# Mutating an antibody Fv against glycine cleavage system H protein

The target was the lipoyl-binding domain of glycine cleavage system H protein from Dinoroseobacter shibae.

Target sequence: TATIGITKHAAEQLGEVVFIELQPEGETFVKGDEIGVVESVKAASDIFAPVTGEILEANAALVETPAELNEDPEGNSWLYKIK

Starting Fv, numbered sequentially along each chain: VH: QVQLLQSGAELVRPGSSVKISCKASGYTFTSHSMHWVKQRPGQGLEWIGQIHISLKSTHYNGNFRDKATLTADKSSSTAYMHLSSLTSEDSAVYFCARYDTEYRALDYWGQGTLVTVSA VL: DIQMTQSPASLSVSVGETVTITCRASENILGLLIWYQQKQGKSPQLLVYAADNLADGVPSRFSGSGSGTQYSLKINSLQSEDFGSYYCQHYYGPVMTFGAGTKLEIK

Co-folded model of the target and the binder:
């Protein structure tokens, strides 16, 4: 399994995050597919799959509190766990 | 040029349902979310919800969560709104509108579909 | 959900006057505010995005401003074609509610 997130640099470039859209668990994707959206005060950005896989878990807590992506982007603010 | 063409006016009875279509052309349908807006006669705009075509996800105004269902058909570039259990309060013009990710606003609107719920 | 309180509900004004319409959000929306114009019998049209940026083709007599919870649309030197209804909308989050609207009538 693997964990998908964004880098601290990417989180800083986005600015304050206000909305995150994630795909539901069980969805499959190929490398390069759009798998989510992050919206901030500055911009809306698509999240693309870095590898082919299946979503085991989407971080629902992060969707409820999007600003946490800016605060701990490489720790507890992961987007997906995949296989 | 971007166009959103909605289905024609509906006259329906209370308790029934209706499905309104919104056919998109002039842009890549899956690259934008589609929003739906209600306007009762002489009243303001009320946001119903949105559907993200590519991610197949929806978000609704809480007042419409049990009233409206948003779907889309990628092959025909058409978004749909299904309204259930109709009452006289559902009589309104319904608009579809495209969400533009650069402006982050509803930049193109359909012509509106009048729904009249009458006994 | 964030509630948008728009005022006034209506205005009767003469051509050439300056008009200000306000919109207050129930919580900080960080400048994520849009204004639309709707002429009678027509679909709404985008007027201002991101609180203070004019959409293409919008005359410079229109301006948007505000931050936090307080936002305004100003129309300098009102023209006859400016009558109609005006709506604010926030886009802070996936639920994007409108204000109740302001009807602008020619006196």
């Amino acid at each position: 399994t693997a964990t998908i997130g964004i880098t601290k640099h990417a989180a800083e470039q986005l600015g304050e995050v206000v909305f995150i859209e994630l795909q539901p668990e069980g969805e499959t994707f190929v490398k390069g597919d759009e798998i989510g959206v992050v919206e901030s005060v500055k911009a809306a950005s698509d999240i693309f799959a870095p590898v082919t896989g299946e979503i085991l878990e989407a971080n629902a807590a992060l969707v409820e509190t999007p600003a946490e992506l800016n605060e701990d982007p490489e720790g507890n603010s992961w987007l997906y766990k995949i296989k | 040029q971007v166009q959103l063409l909605q289905s024609g006016a509906e006259l329906v009875r209370p308790g029934s349902s209706v499905k309104i279509s919104c056919k998109a052309s002039g842009y890549t349908f899956t690259s934008h979310s589609m929003h739906w807006v209600k306007q009762r006669p002489g009243q303001g705009l009320e946001w119903i919800g949105q559907i993200h075509i590519s991610l197949k996800s929806t978000h609704y105004n809480g007042n419409f969560r049990d009233k409206a269902t948003l779907t889309a058909d990628k092959s025909s570039s058409t978004a749909y709104m299904h309204l259930s259990s109709l009452t006289s309060e559902d009589s309104a013009v319904y608009f579809c509108a495209r969400y533009d990710t650069e402006y982050r606003a509803l930049d193109y609107w359909g012509q509106g579909t009048l729904v009249t719920v009458s006994a | 959900d964030i509630q948008m309180t728009q005022s006034p509900a209506s205005l009767s004004v003469s051509v050439g006057e300056t008009v200000t319409i306000t919109c207050r959000a129930s919580e900080n929306i960080l400048g994520l505010l849009i204004w639309y114009q709707q002429k009678q019998g027509k679909s709404p049209q985008l007027l201002v995005y991101a609180a203070d940026n004019l959409a293409d083709g919008v005359p410079s007599r229109f301006s948007g401003s505000g931050s936090g919870t307080q936002y305004s649309l100003k129309i300098n030197s009102l023209q006859s074609e400016d009558f109609g209804s005006y709506y604010c909308q926030h886009y802070y989050g996936p639920v994007m509610t409108f204000g109740a609207g302001t009807k602008l009538e020619i006196k």

All structures and outcomes here were computed, and none has been tested experimentally.

## 1. Heavy-chain R104V and light-chain Y92T

This mutant was strongly disfavored relative to the starting design, the first reference, and could not be placed reliably on the target. Heavy-chain R104 had formed a salt bridge with target E39 and hydrogen-bonded to the backbone of S40 and V41, while light-chain Y92 had rested against target V18. Valine cannot make those polar bonds and threonine has little reach, so either loss may have mattered.

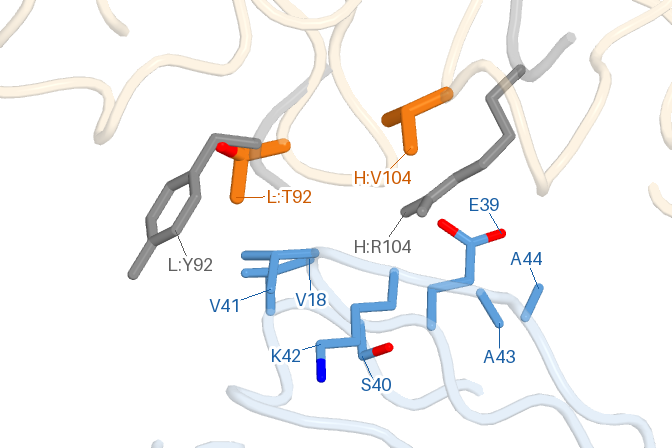
Heavy-chain R104V and light-chain Y92T by target V18 and E39 to A44, with old side chains gray, new ones orange and target residues blue. Here and below, any dashes link polar atoms that lie close in one sampled model; the description keeps to bonds found in a majority of the models.

## 2. Heavy-chain L55Y and S57R

The pair was predicted to be very damaging, leaving no dependable binding mode. Heavy-chain L55 had nestled among target E21, Q23 and E34 to G36, and S57 had hydrogen-bonded to target E21. The larger replacements may have crowded this patch.

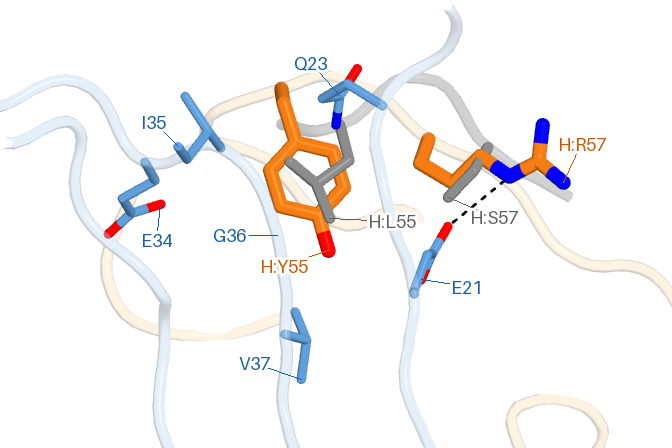
Heavy-chain L55Y and S57R near target E21, Q23 and E34 to V37.

## 3. Heavy-chain S57R and light-chain G93I

The calculation strongly disfavored this mutant, and its placement was uncertain. Light-chain G93 had only grazed target V18 and F19, where isoleucine might lack room. Arginine had now replaced heavy-chain S57 in two poor mutants, hinting that an attractive charge was no substitute for a small hydrogen-bond donor beside target E21.

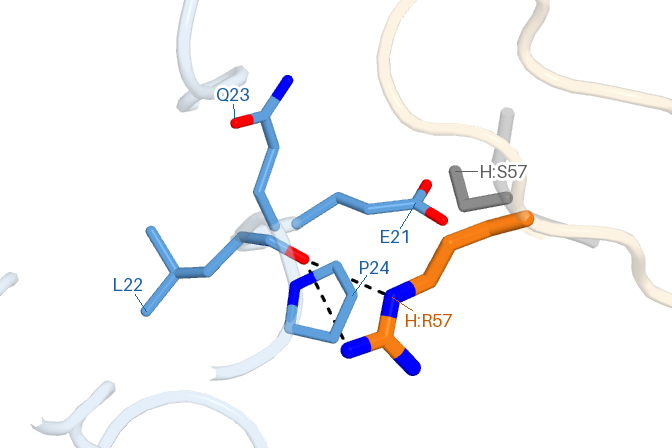
Heavy-chain S57R beside target E21, L22, Q23 and P24.

## 4. Heavy-chain H52N and light-chain Y91R

These mutations were predicted to be advantageous, and the mutant became the reference. Heavy-chain H52 had contacted target E34 and V37, whereas N52 hydrogen-bonded to E21. Light-chain Y91 had lacked a consistent partner, but R91 lay against target F19 and formed a salt bridge with E39. Arginine suits such a site, offering a hydrocarbon stem to the ring and a positive tip to the carboxylate.

Light-chain G93 also gained a backbone hydrogen bond with target V18. Heavy-chain R104 gave up its salt bridge to target E39, and heavy-chain S54 and H59 lost hydrogen bonds to target E34 and E21. Neither mutation could be credited alone.

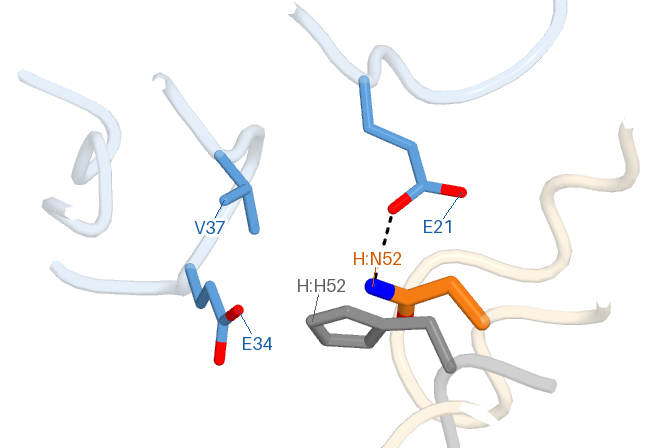
Heavy-chain H52N with target E21, E34 and V37.

## 5. Heavy-chain Y99E and light-chain L30M

The calculation disfavored this combination. Heavy-chain Y99 had hydrogen-bonded to target E39, but E99 made no lasting contact, plausibly because like charges repel. Light-chain M30 still touched target V41 but lost the leucine's contact with E16. Heavy-chain R104 regained its salt bridge to target E39 while losing its bond to the S40 backbone.

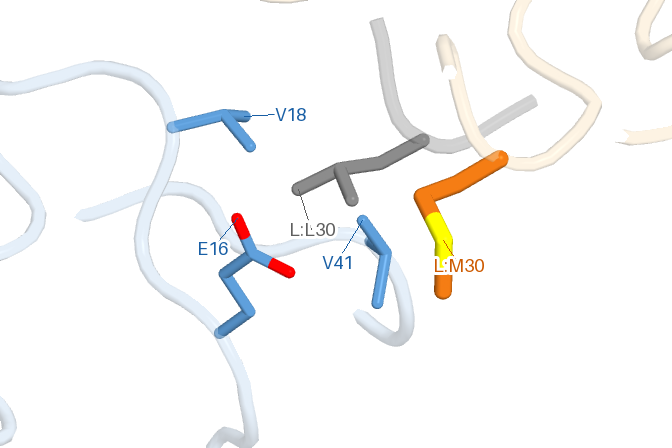
Light-chain L30M near target E16, V18 and V41.

## 6. Heavy-chain N52L and light-chain Y92D

A large setback was predicted, with no trustworthy arrangement of the complex. Leucine could not supply the hydrogen bond from heavy-chain N52 to target E21. At light-chain 92, aspartate replaced a ring lying against target V18 with a negative charge, probably a poor match for this acidic surface.

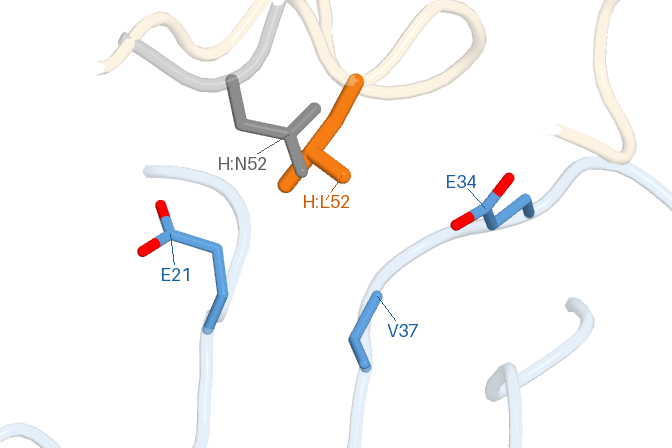
Heavy-chain N52L by target E21, E34 and V37.

## 7. Heavy-chain S54T and light-chain L32W

This mutant was predicted to be highly damaging. Heavy-chain 54 only brushed target E34 as either serine or threonine. Light-chain L32 had sat against target V18, whereas W32 merely skimmed V41. Hydrogen bonds from heavy-chain S57 to target E21 and from heavy-chain R104 to the target V41 backbone also disappeared, suggesting that the bulky indole disturbed the wider fit.

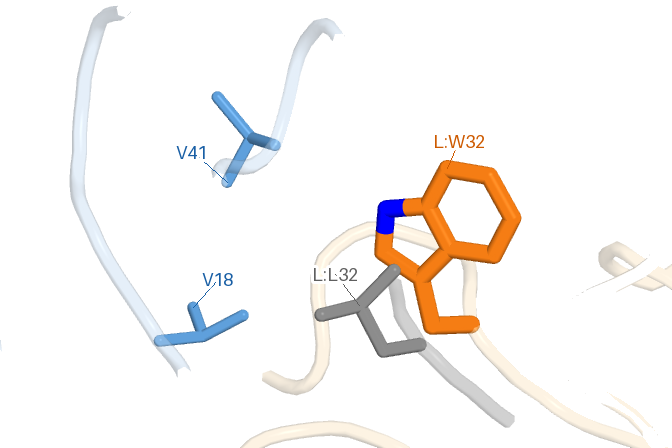
Light-chain L32W with target V18 and V41.

## 8. Heavy-chain I53P and T101R

The calculation favored this pair, which became the new reference. Heavy-chain T101 had touched only target A44, while the longer R101 also covered V37 and formed a salt bridge with D46. Heavy-chain Q50 gained contact with target F19. Position 53 had no regular target contact before or after, so any contribution from proline was presumably indirect, perhaps through loop shape.

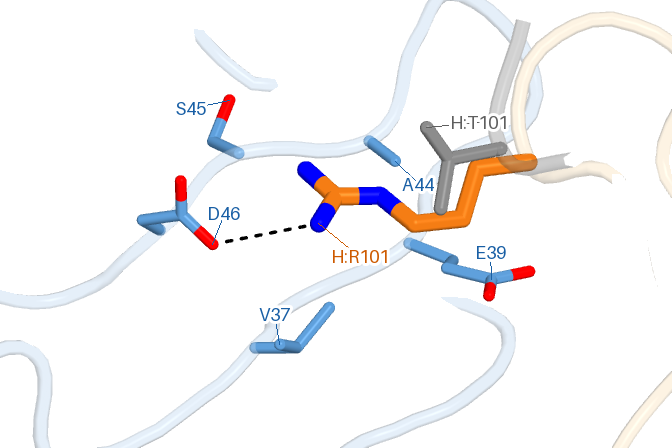
Heavy-chain T101R near target V37, E39, A44, S45 and D46.

## 9. Heavy-chain R101F and R104N

Together these were predicted to be damaging. Heavy-chain F101 lay across target V37, E39 and A44 but could not keep the salt bridge to D46. Heavy-chain N104 hydrogen-bonded to target E39 instead of the S40 and V41 backbone, which may have been beyond its reach.

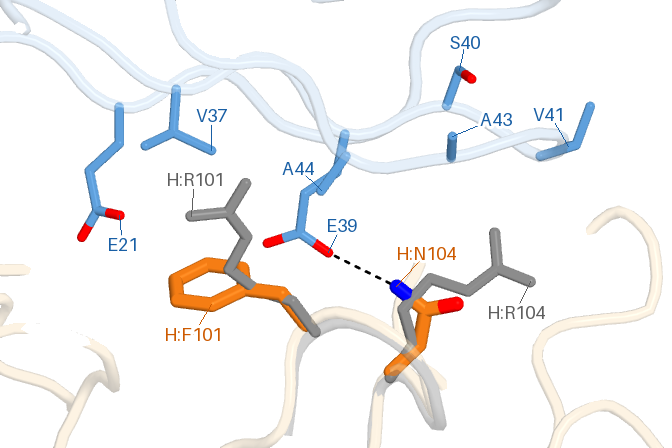
Heavy-chain R101F and R104N with target E21, V37, E39, S40, V41, A43 and A44.

## 10. Heavy-chain R101T and light-chain R91E

This mutant was heavily disfavored, and the calculation found no convincing way to seat it. The arginines had formed salt bridges with the target, heavy-chain R101 with D46 and light-chain R91 with E39. Threonine had been compatible with a modelled complex earlier, so suspicion fell more on the glutamate, which would face another negative charge.

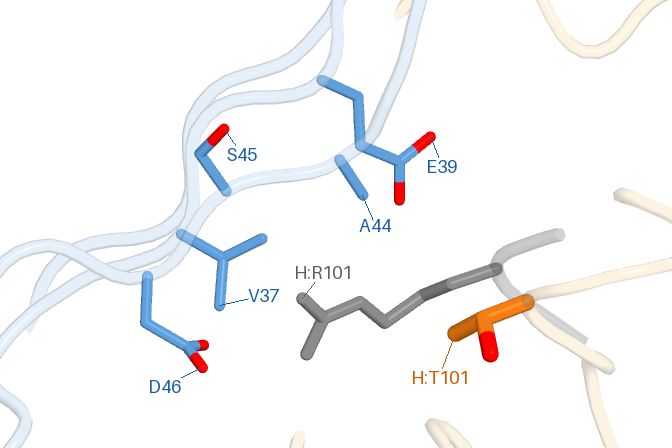
Heavy-chain R101T laid onto the earlier design's pose, near target V37, E39 and A44 to D46.

## 11. Heavy-chain R101Y and light-chain L30N

An advantage was predicted, and this mutant took over as the reference. Heavy-chain Y101 gave up the salt bridge to target D46, but spread over V37, E39 and A44 and hydrogen-bonded to E21, a bond unavailable to phenylalanine. Light-chain N30 stayed against target V41 and added a hydrogen bond to E16. Both therefore combined surface contact with a donor for a glutamate, though their separate effects were unresolved.

Heavy-chain K56 gained contact with target E27, and light-chain L32 and Y92 with target V41 and E16, respectively. Heavy-chain Q50 lost a hydrogen bond to target E21.

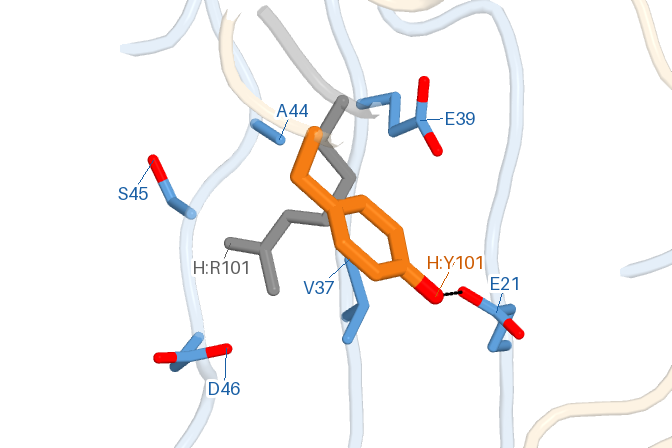
Heavy-chain R101Y with target E21, V37, E39 and A44 to D46.

## 12. Heavy-chain R104T and light-chain P94S

These mutations were disfavored by the calculation. Heavy-chain T104 hardly reached target E39 and lost the bonds to the S40 and V41 backbone. Light-chain S94 kept the proline's contact with target F19 but not with P66, and heavy-chain S57 stopped bonding to target E21. Both replacements seemed too small to fill the old roles.

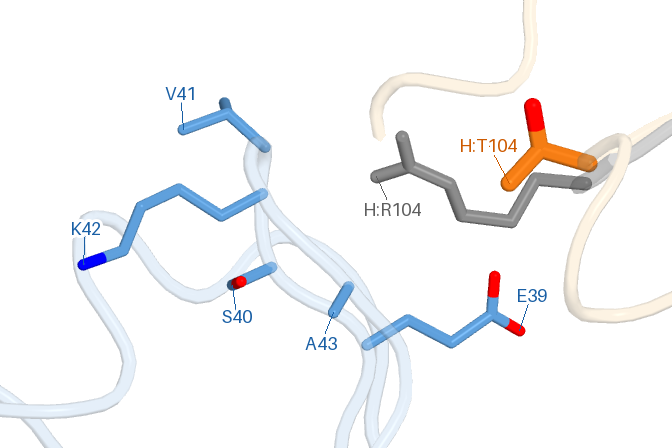
Heavy-chain R104T beside target E39 to A43.

## 13. Light-chain R91Y and P94G

The prediction was of severe damage. Light-chain Y91 hydrogen-bonded to target E39, but lacked the arginine's charge and its contact with F19. Light-chain G94 lost target P66 and scarcely met F19. Light-chain N30, L32 and Y92 also lost interactions with target E16 or V18. A renewed salt bridge from heavy-chain R104 to target E39 apparently could not offset this loosening.

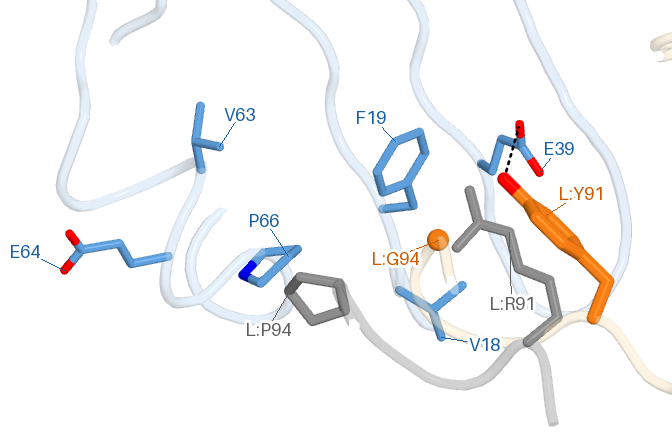
Light-chain R91Y and P94G near target V18, F19, E39, V63, E64 and P66.

## 14. Heavy-chain L55F and Y101M

This mutant was disfavored. Heavy-chain F55 kept the leucine's contacts and added target E34, although neighboring K56 lost contact with target E27. Heavy-chain M101 touched target V37, A44 and S45, but lost E39 and the hydrogen bond to E21. The tyrosine's ring and hydroxyl may have been worth more than the added nonpolar contact.

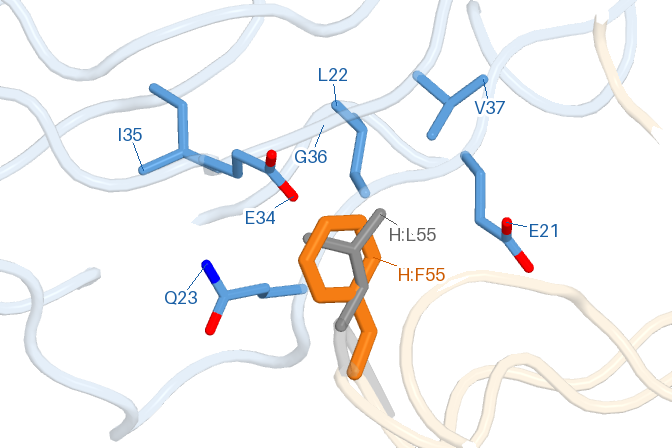
Heavy-chain L55F among target E21 to Q23 and E34 to V37.

## 15. Heavy-chain N52H and R104W

The combination was predicted to be damaging. Heavy-chain H52 still touched target E21, but without the asparagine's hydrogen bond. Heavy-chain W104 bonded to the target S40 backbone and leaned against K42, yet lost the bond to V41. An indole has fewer donors than arginine, which may explain why it only partly filled the role.

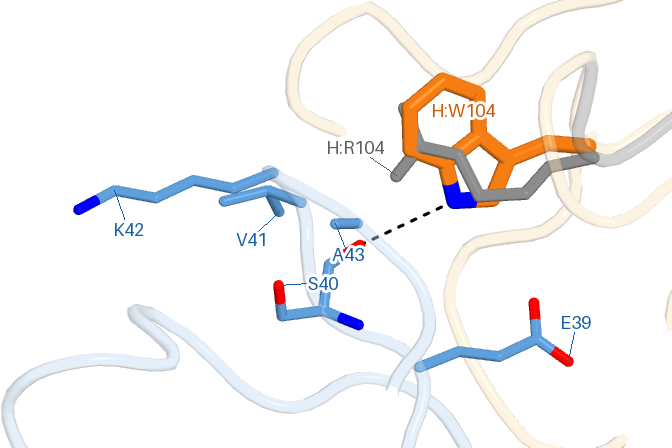
Heavy-chain R104W next to target E39 to A43.

## 16. Heavy-chain S57L and R104S

The calculation weighed heavily against this mutant. Heavy-chain L57 touched target E21 and L22 but could not hydrogen-bond as serine had. Nearby, heavy-chain L55 lost target E21 and heavy-chain K56 lost its salt bridge to target E27, suggesting a displaced loop. Heavy-chain S104 no longer bonded to the target's S40 and V41 backbone and only grazed E39.

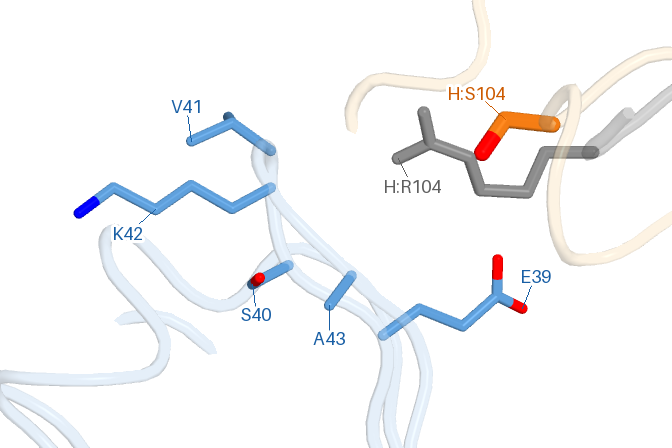
Heavy-chain R104S by target E39 to A43.

## 17. Heavy-chain L55F and light-chain R91L

This pair was predicted to be strongly damaging. Heavy-chain F55 retained the leucine's contacts and added target V37. Light-chain L91 lost both target F19 and the E39 salt bridge, only brushing V18. Heavy-chain R104 took over that bridge but released the target V41 backbone, and hydrogen bonds from heavy-chain Y101 to target E21 and light-chain G93 to target V18 vanished. L55F had accompanied a smaller setback in mutant 14, pointing tentatively to R91L as the greater cost.

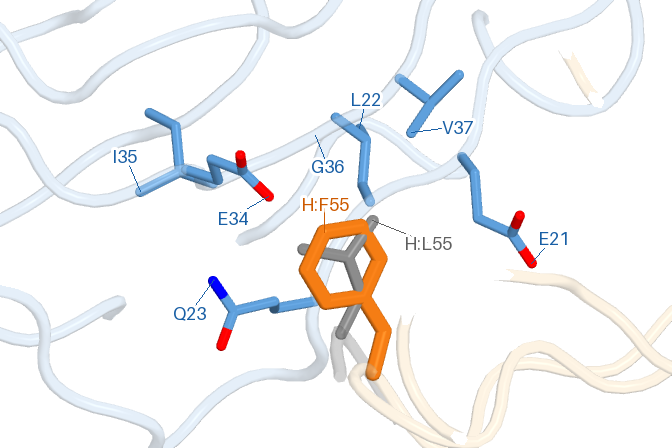
Heavy-chain L55F with target E21 to Q23 and E34 to V37.

## What the predictions favor against this target

The best design was mutant 11, carrying heavy-chain H52N, I53P and T101Y with light-chain L30N and Y91R. It was strongly favored over the starting design, and its interface was predicted with confidence.

Final Fv: VH: QVQLLQSGAELVRPGSSVKISCKASGYTFTSHSMHWVKQRPGQGLEWIGQINPSLKSTHYNGNFRDKATLTADKSSSTAYMHLSSLTSEDSAVYFCARYDYEYRALDYWGQGTLVTVSA VL: DIQMTQSPASLSVSVGETVTITCRASENINGLLIWYQQKQGKSPQLLVYAADNLADGVPSRFSGSGSGTQYSLKINSLQSEDFGSYYCQHRYGPVMTFGAGTKLEIK

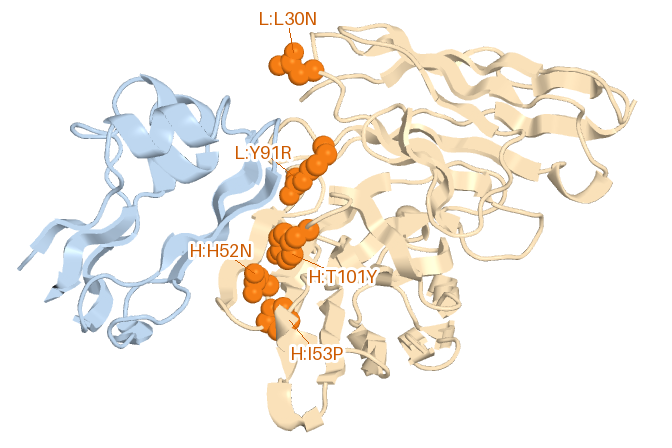
The final complex, with the target pale blue, the Fv pale orange and side chains that differ from the start as orange spheres.

The predictions favored well-placed donors and positive charges around the target's glutamates. Target E21 accepted hydrogen bonds from heavy-chain N52, S57 and Y101, and target E16 from light-chain N30 and Y92. Target E39 paired with light-chain R91 and heavy-chain Y99, and target E27 with heavy-chain K56. Heavy-chain 104 appeared to need arginine's length and donors for the target's S40 and V41 backbone. Every mutant replacing heavy-chain R104 or light-chain R91 was disfavored.

Nonpolar contacts seemed to depend on fit more than bulk. The favored set placed light-chain L32 and Y92 against target V18 and V41, light-chain P94 against target F19 and P66, heavy-chain L55 over target I35 and G36, and heavy-chain Y101 across target V37 and A44.

The calculations argued against acidic residues at heavy-chain 99 or light-chain 91 and 92, against enlarging heavy-chain 55 and 57 or light-chain 32 and 93, and against shrinking light-chain P94 or stripping donors from around target E21. Because every mutant carried two mutations, each preference remained an inference from paired changes.